Design review of a nanobody against a VapC family toxin

The target is a type II toxin-antitoxin system VapC family toxin from Acidobacteriota: MNLLIDTDVLSFTYKKDSRSTLYESYLKENFLIISFMTLAELNLWTLRNNWGEKRKNNLAEFLKDYLVIYADEKLCEIWAEIKSDAHRKGRPIETADAWVAAVALMFNIPLVTNNRKHFENVGNLQIISEA

The starting nanobody, numbered sequentially like the target, is: QVQLQESGGGLVQAGGSLRLSCAASGTIDSIKFTGWYRQAPGKEREFVAAINKKGNTLYADSVKGRFTISRDNAKNTVYLQMNSLKPEDTAVYYCAVSLRNILSAGSFDYWGQGTQVTVSS

This is the structural model for those sequences.
Amino acid sequence: MNLLIDTDVLSFTYKKDSRSTLYESYLKENFLIISFMTLAELNLWTLRNNWGEKRKNNLAEFLKDYLVIYADEKLCEIWAEIKSDAHRKGRPIETADAWVAAVALMFNIPLVTNNRKHFENVGNLQIISEA
Amino acid sequence: QVQLQESGGGLVQAGGSLRLSCAASGTIDSIKFTGWYRQAPGKEREFVAAINKKGNTLYADSVKGRFTISRDNAKNTVYLQMNSLKPEDTAVYYCAVSLRNILSAGSFDYWGQGTQVTVSS
């Protein structure tokens, strides 16, 4: 399966958080994908915690096996549709979450997240969550 | 350095099939992904399909179920089988490779010259 991994689940796996065991079977033997937004959030995390080069390189090595999807014009269009629809419904979605949802919709693949509520109102989005 | 040679393009009637080939040579061990993009006249280049060394595949939604990307590691060749072709599939098809695990417009490190696919109604 092709699976989009949200930042929270990726973080559990990297940190070996106890919650990572709930997602282990999804992350095994599957094609794992992350959005550029997840990459951006992880980079911000390293700066906020003043990581040295060794720790940053360890994260980079861990991420080597994930396919990173960067934005193009089509992804921007999908993002805008998600934001517009959420606004019309009176249930706004966070900007970062909308980028993650846009990647899932662009390729019609499931999103693996521990924050189901953040995404549950996005139309046509397949959500896998153990929360 | 990687060199890419596309072949298999041509003219076909709607509903027909074509198989594109992309043969890679040079420093091919560094390739992480091989993909196909297409560009119709007056439009931006768009993603079609990609495959990694393990055989994992990703498709644009518009071609899912009609196109199949595959690889022959012994020949260092990636194929795009295009079935149920529509006039909207008319474009120049480009093979591209990425040395990184990234999918983005302009992120591919080497590109072929392109092969024309024309689907008549």
């Amino acid at each position: 399966m092709n699976l989009l991994i949200d930042t929270d689940v990726l973080s559990f796996t990297y940190k070996k958080d106890s919650r990572s065991t709930l997602y282990e079977s999804y992350l095994k033997e599957n094609f794992l994908i992350i959005s550029f937004m997840t990459l951006a959030e992880l980079n911000l995390w390293t700066l906020r915690n003043n990581w040295g080069e060794k720790r940053k390189n360890n994260l980079a090595e861990f991420l080597k096996d994930y396919l990173v999807i960067y934005a193009d014009e089509k992804l921007c269009e999908i993002w805008a549709e998600i934001k517009s629809d959420a606004h019309r419904k009176g249930r706004p979605i966070e900007t970062a979450d909308a980028w993650v949802a846009a990647v899932a919709l662009m390729f019609n693949i499931p999103l693996v997240t521990n924050n189901r509520k953040h995404f549950e109102n996005v139309g046509n989005l397949q959500i896998i969550s153990e929360a | 350095q990687v060199q890419l040679q596309e072949s298999g393009g041509g003219l076909v009637q709607a509903g027909g099939s074509l198989r594109l080939s992309c043969a890679a040579s040079g420093t091919i061990d560094s390739i992480k992904f091989t993909g196909w993009y297409r560009q119709a006249p007056g439009k931006e280049r768009e993603f079609v399909a990609a495959i990694n060394k393990k055989g994992n595949t990703l498709y644009a939604d518009s071609v899912k179920g009609r196109f199949t990307i595959s690889r022959d590691n012994a020949k260092n060749t990636v194929y795009l089988q295009m079935n149920s072709l529509k006039p909207e599939d008319t474009a120049v098809y480009y093979c591209a490779v990425s040395l990184r695990n990234i999918l983005s417009a302009g992120s591919f490190d080497y590109w072929g010259q392109g092969t024309q696919v024309t689907v008549s109604s």

Every structure and binding outcome here is computed rather than measured.

The first mutant combines F33I and L58N. Binder F33, in CDR1, packs against target F31 and L67, and binder L58, in CDR2, against target F107. Carrying both edits, the binder is predicted to bind far worse than the parent sequence, here the starting design. No reliable pose emerges. Shrinking one hydrophobic side chain and making another polar may leave too little to hold this nonpolar patch.

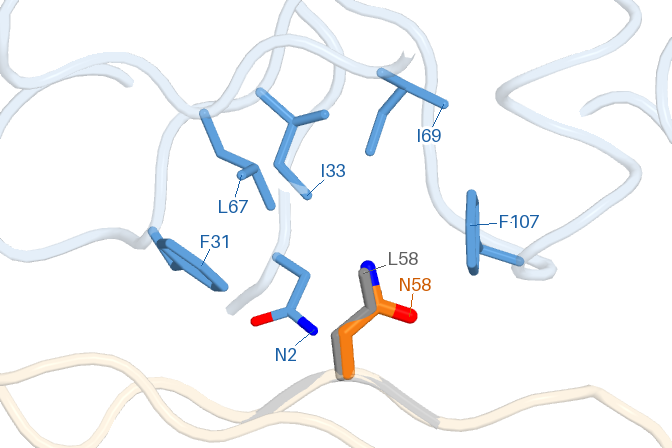
L58N on the parent's pose near target F31, L67 and F107, with the old side chain gray, the new one orange and target residues blue. Only one of the repeated predictions is pictured each time, with dashes for its possible hydrogen bonds; the text counts only contacts that most of the models share.

L99R and S104G both lie in CDR3, where L99 has no steady contact and S104 rests on target Y70. This mutant is a stronger predicted hit and becomes the parent sequence. R99 makes no steady contact either, G104 only grazes Y70, and binder F33 loses target F31. The contacts do not explain the gain, though glycine may let the loop turn more easily.

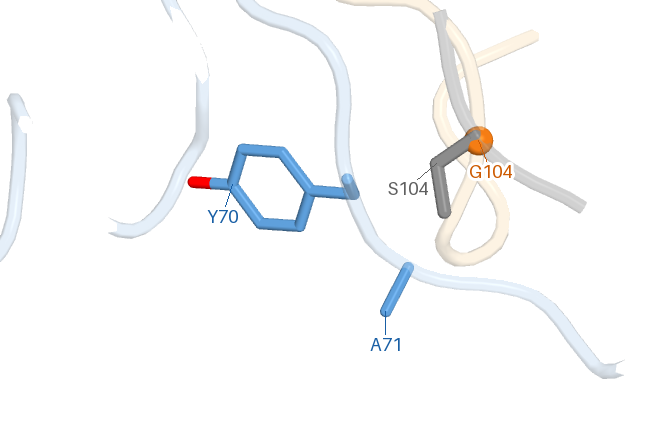
S104G beside target Y70 and A71.

Next come T57R and L103V. Binder T57, in CDR2, has a backbone hydrogen bond to target N2. Binder L103, in CDR3, pairs its backbone with target V68 and Y70 and packs on I69 and F107. For predicted binding, the pair is harmful. The hydrogen bonds survive and binder F33 regains target F31, but V103 touches L67 and I69 without reaching F107. The shorter, branched side chain may fit less well, though R57 could also contribute.

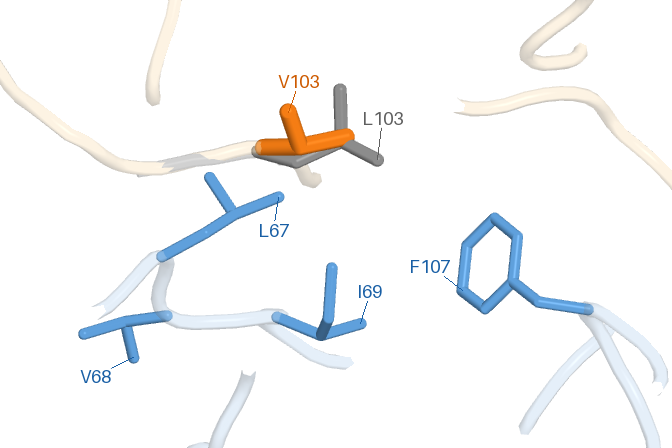
L103V among target L67, V68, I69 and F107.

N101G and L103M alter both CDR3 residues that pair with the backbone of target V68; N101 also hydrogen-bonds to the backbone of target K64. With these edits, predicted affinity falls sharply. The pose shifts: G101 only brushes target A60 and K64, while M103 lands on target L42, N43, L59, A60 and L63. A new salt bridge from binder K32 to target D65 does not compensate. The loop has probably lost what kept it aligned with the target's strand.

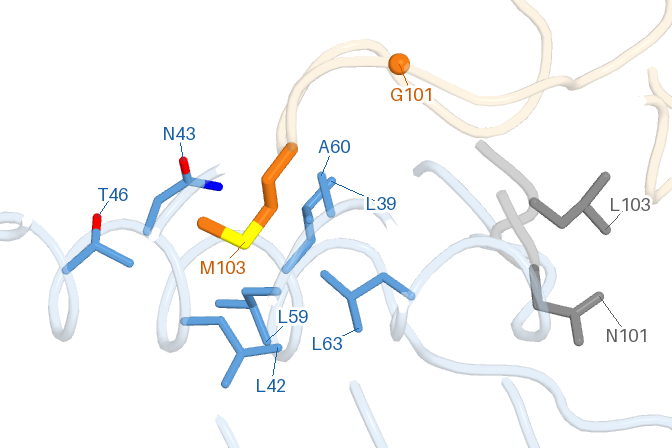
L103M and N101G near target L42, N43, L59 and L63, with the old binder laid onto the new pose.

L58S and G104N replace the leucine on target F107 and the glycine skimming target Y70. Modeling suggests that the binder loses much of its affinity, and it finds no dependable pose. As with L58N, a polar residue replaces a hydrophobic contact, although asparagine may also restrict the loop at 104.

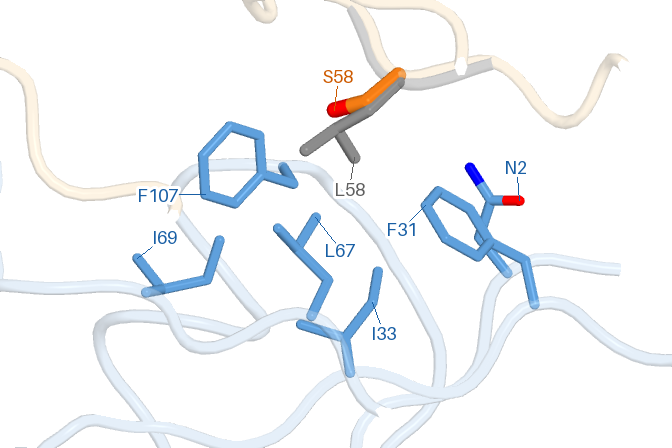
L58S on the parent's pose near target F31, I33, L67 and F107.

T57E and Y59V change the CDR2 residue bonded to target N2 and a tyrosine that lightly touches target F107. Binding is expected to decrease relative to the parent sequence. E57 keeps the backbone bond, V59 has no steady contact, and binder F33 regains target F31. These small differences explain little; the tyrosine may help support the binder's own surface.

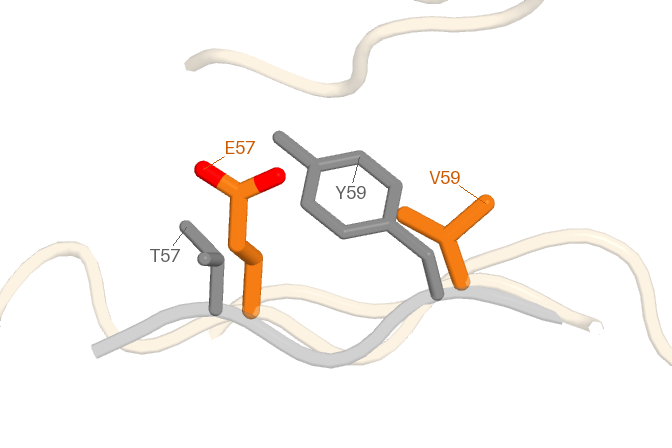
T57E and Y59V, with no target residue close enough to be drawn.

L103I and G104I act on the leucine contacting target V68 through Y70 and F107, and on the glycine beside it. Carrying them, the binder is impaired in predicted binding. I104 gains packing on target Y70 and D72, but I103 trades I69 and F107 for L67 and loses the backbone bond to Y70. Two adjacent β-branched residues may distort the strand pairing.

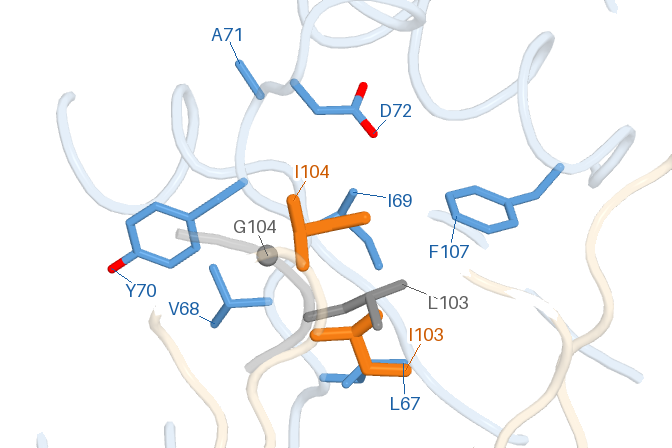
L103I and G104I along target L67 to D72 and F107.

T57S and L58S shorten the CDR2 residues that meet target N2 and F107. This mutant is a much weaker predicted hit, with no trustworthy pose. Serine could in principle keep the backbone bond at 57, so the missing hydrophobic side chain at 58 is the likelier cause.

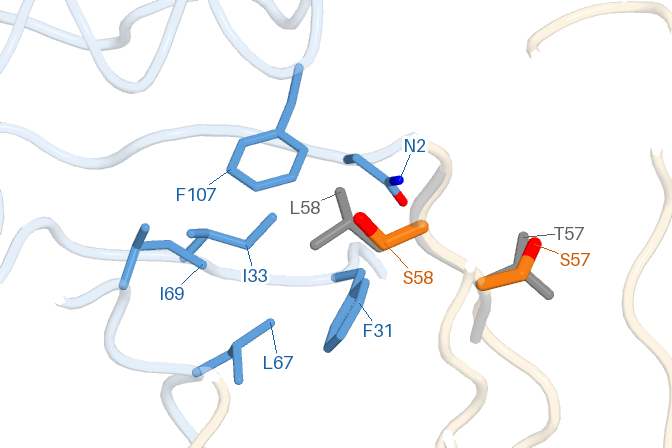
L58S and T57S on the parent's pose near target N2, F31 and F107.

L58R and L103I replace two leucines that both pack on target F107. For predicted binding, the combination is very harmful, and no convincing pose forms. L103I kept a pose in the earlier mutant, which casts suspicion on the charge placed against a nonpolar surface at 58.

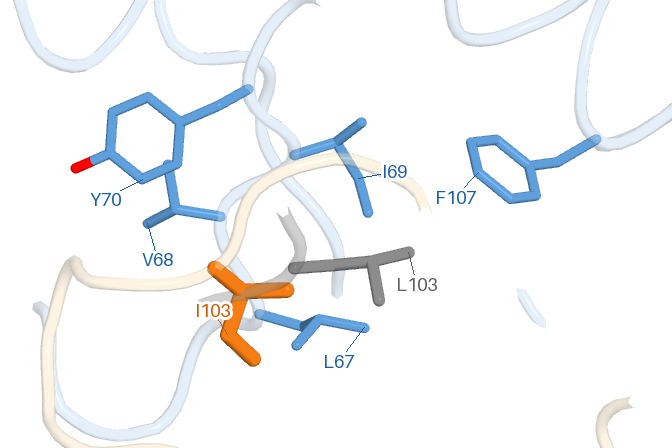
L103I beside target L67, V68, I69, Y70 and F107.

L58I comes with I102R, in CDR3. The old residues pack on target F107 and Y70, respectively. With both in the binder, predicted affinity rises, and this becomes the parent sequence. I58 touches target F31 and L67 as well as F107, while R102 lies against V68 and Y70 and hydrogen-bonds to Y70. Isoleucine keeps 58 hydrophobic, and arginine offers a long aliphatic stem with a polar tip. Either could account for the gain.

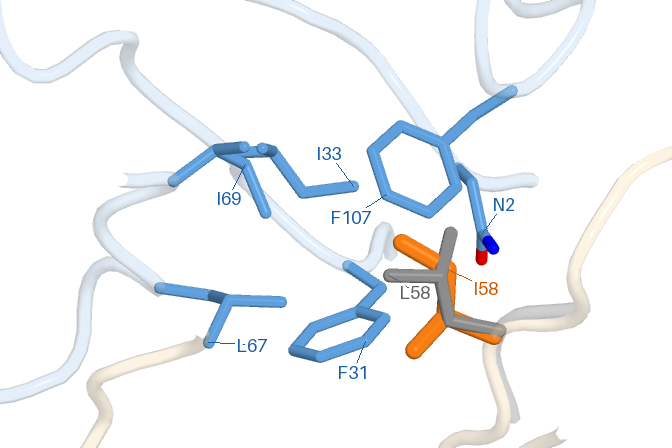
L58I among target F31, I33, L67, I69 and F107.

F33W and S107V follow. Binder F33 now touches only target L67, and binder S107, in CDR3, has no steady contact. Modeling suggests that the binder gains affinity, and both edits are carried forward. W33 spans target F31 and L67, and V107 packs on target Y70. In the framework, binder D61 gains a backbone bond with target M106 and packs on N108, and binder E44 meets target E73. The added nonpolar contact plausibly outweighs the loss of two contacts, binder I58 with target L67 and the hydrogen bond from R102.

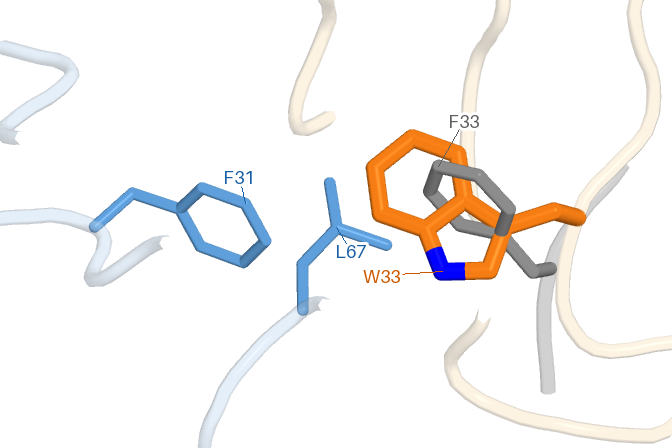
F33W against target F31 and L67.

I58L restores the original residue where isoleucine packs on target F107, and F108M changes a CDR3 residue with no steady contact. Binding is expected to increase, making this the parent sequence. L58 still packs on F107, and M108 stays off the target. The contacts offer no explanation, and neither edit can be credited alone.

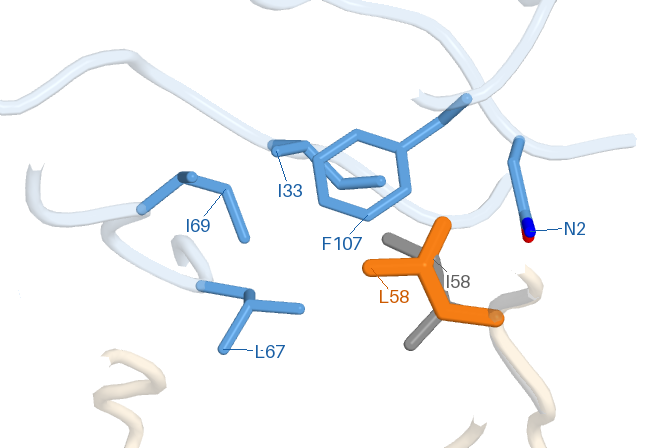
I58L near target I33, L67, I69 and F107.

R102F and G104R flank binder L103, with R102 lying on target V68 and Y70 and G104 just reaching Y70. Carrying these edits, the binder is severely impaired in predicted binding. F102 keeps the arginine's packing and R104 packs on Y70, but L103 loses target I69 and its backbone bond to Y70, and binder D61 leaves target N108. As with G104I, bulk at 104 may pry the loop off the strand.

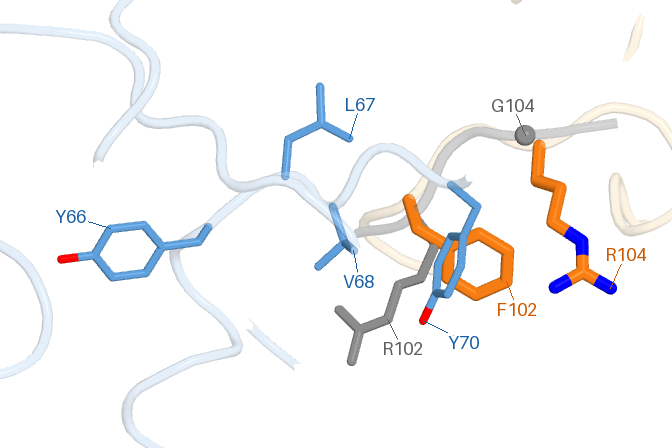
R102F and G104R beside target Y66, L67, V68 and Y70.

L58F and Y59V replace the leucine on target F107 and the tyrosine grazing target M106 and F107. The mutant is a weaker predicted hit. F58 reaches target N2, F31, I33, L67 and F107, yet binder K64 loses its hydrogen bond to the backbone of target N108. The ring may crowd the site, but Y59V also appeared in an earlier weaker mutant and could be responsible.

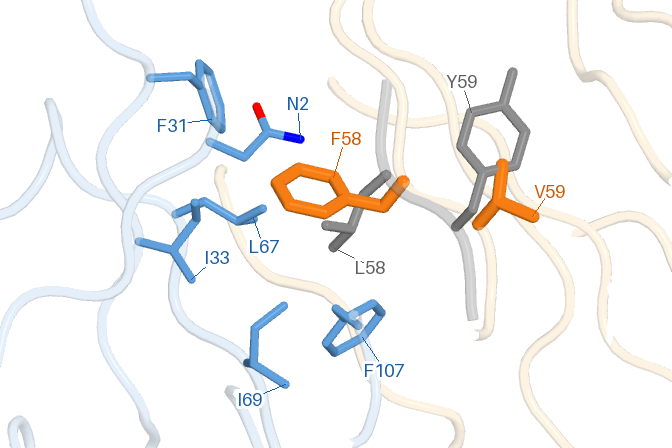
L58F and Y59V near target N2, F31, I33, L67 and F107.

W33I and M108Y change the tryptophan covering target F31 and L67 and the methionine that has no steady contact. For predicted binding, they are very harmful. Binder I33 keeps only L67, Y108 makes no steady contact, and binder D61 loses its bond with target M106. Both mutants with isoleucine at 33 fare badly, suggesting that this position needs a broad aromatic face.

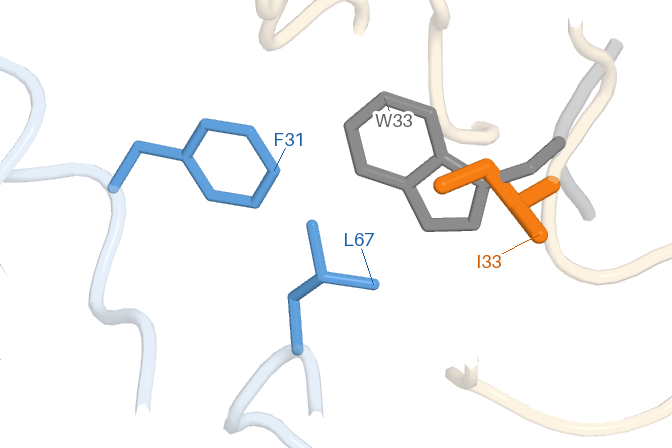
W33I beside target F31 and L67.

N101V is paired with V107L. Binder N101 hydrogen-bonds to the backbones of target K64, Y66 and V68 and packs on L67, while binder V107 packs on target Y70. With these edits, predicted affinity falls steeply. L107 still meets Y70, and V101 keeps L67 and the V68 backbone pairing, but the bonds to K64 and Y66 vanish. Valine, like glycine, lacks the amide that probably anchors this end of the loop.

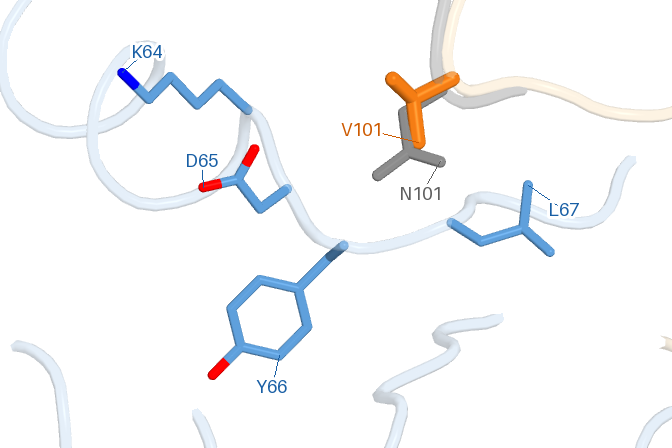
N101V beside target K64, D65, Y66 and L67.

The best design overall is the mutant that introduced I58L and F108M. It differs from the start by F33W, L99R, I102R, S104G, S107V and F108M, has a confidently modeled interface and is predicted to bind far better: QVQLQESGGGLVQAGGSLRLSCAASGTIDSIKWTGWYRQAPGKEREFVAAINKKGNTLYADSVKGRFTISRDNAKNTVYLQMNSLKPEDTAVYYCAVSRRNRLGAGVMDYWGQGTQVTVSS

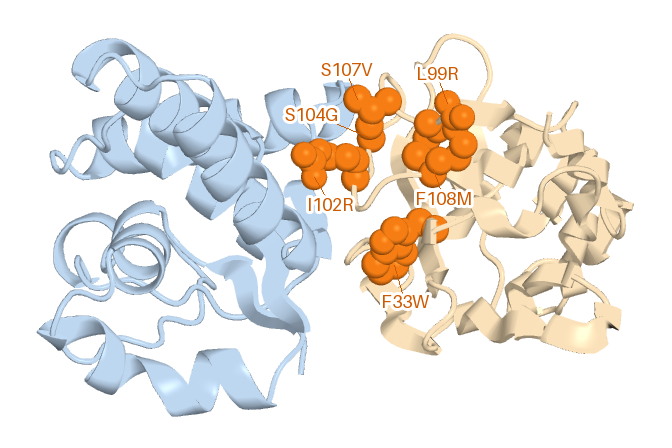
The final complex, with the target pale blue, the binder pale orange and side chains that differ from the start as orange spheres.

The predictions favor a binder that pairs CDR3 with the target backbone at V68 and Y70 and covers the hydrophobic patch of target F31, L67, I69 and F107. In CDR3, that means asparagine at 101 for its hydrogen bonds, leucine at 103 and glycine at 104, with R102 and V107 lying against target Y70. The patch suits a large aromatic at binder 33 and leucine or isoleucine at 58. Binder F47, N56, D61 and K64 add contacts but were never varied.

The predictions argue against polar or charged residues at binder 58, isoleucine at 33, valine at 59, bulk at 104, and replacing T57, N101 or L103. Because every mutant carries two edits, these preferences are inferences from recurring patterns. Extra packing does not appear to pay when it comes with the loss of hydrogen bonds to the target's backbone.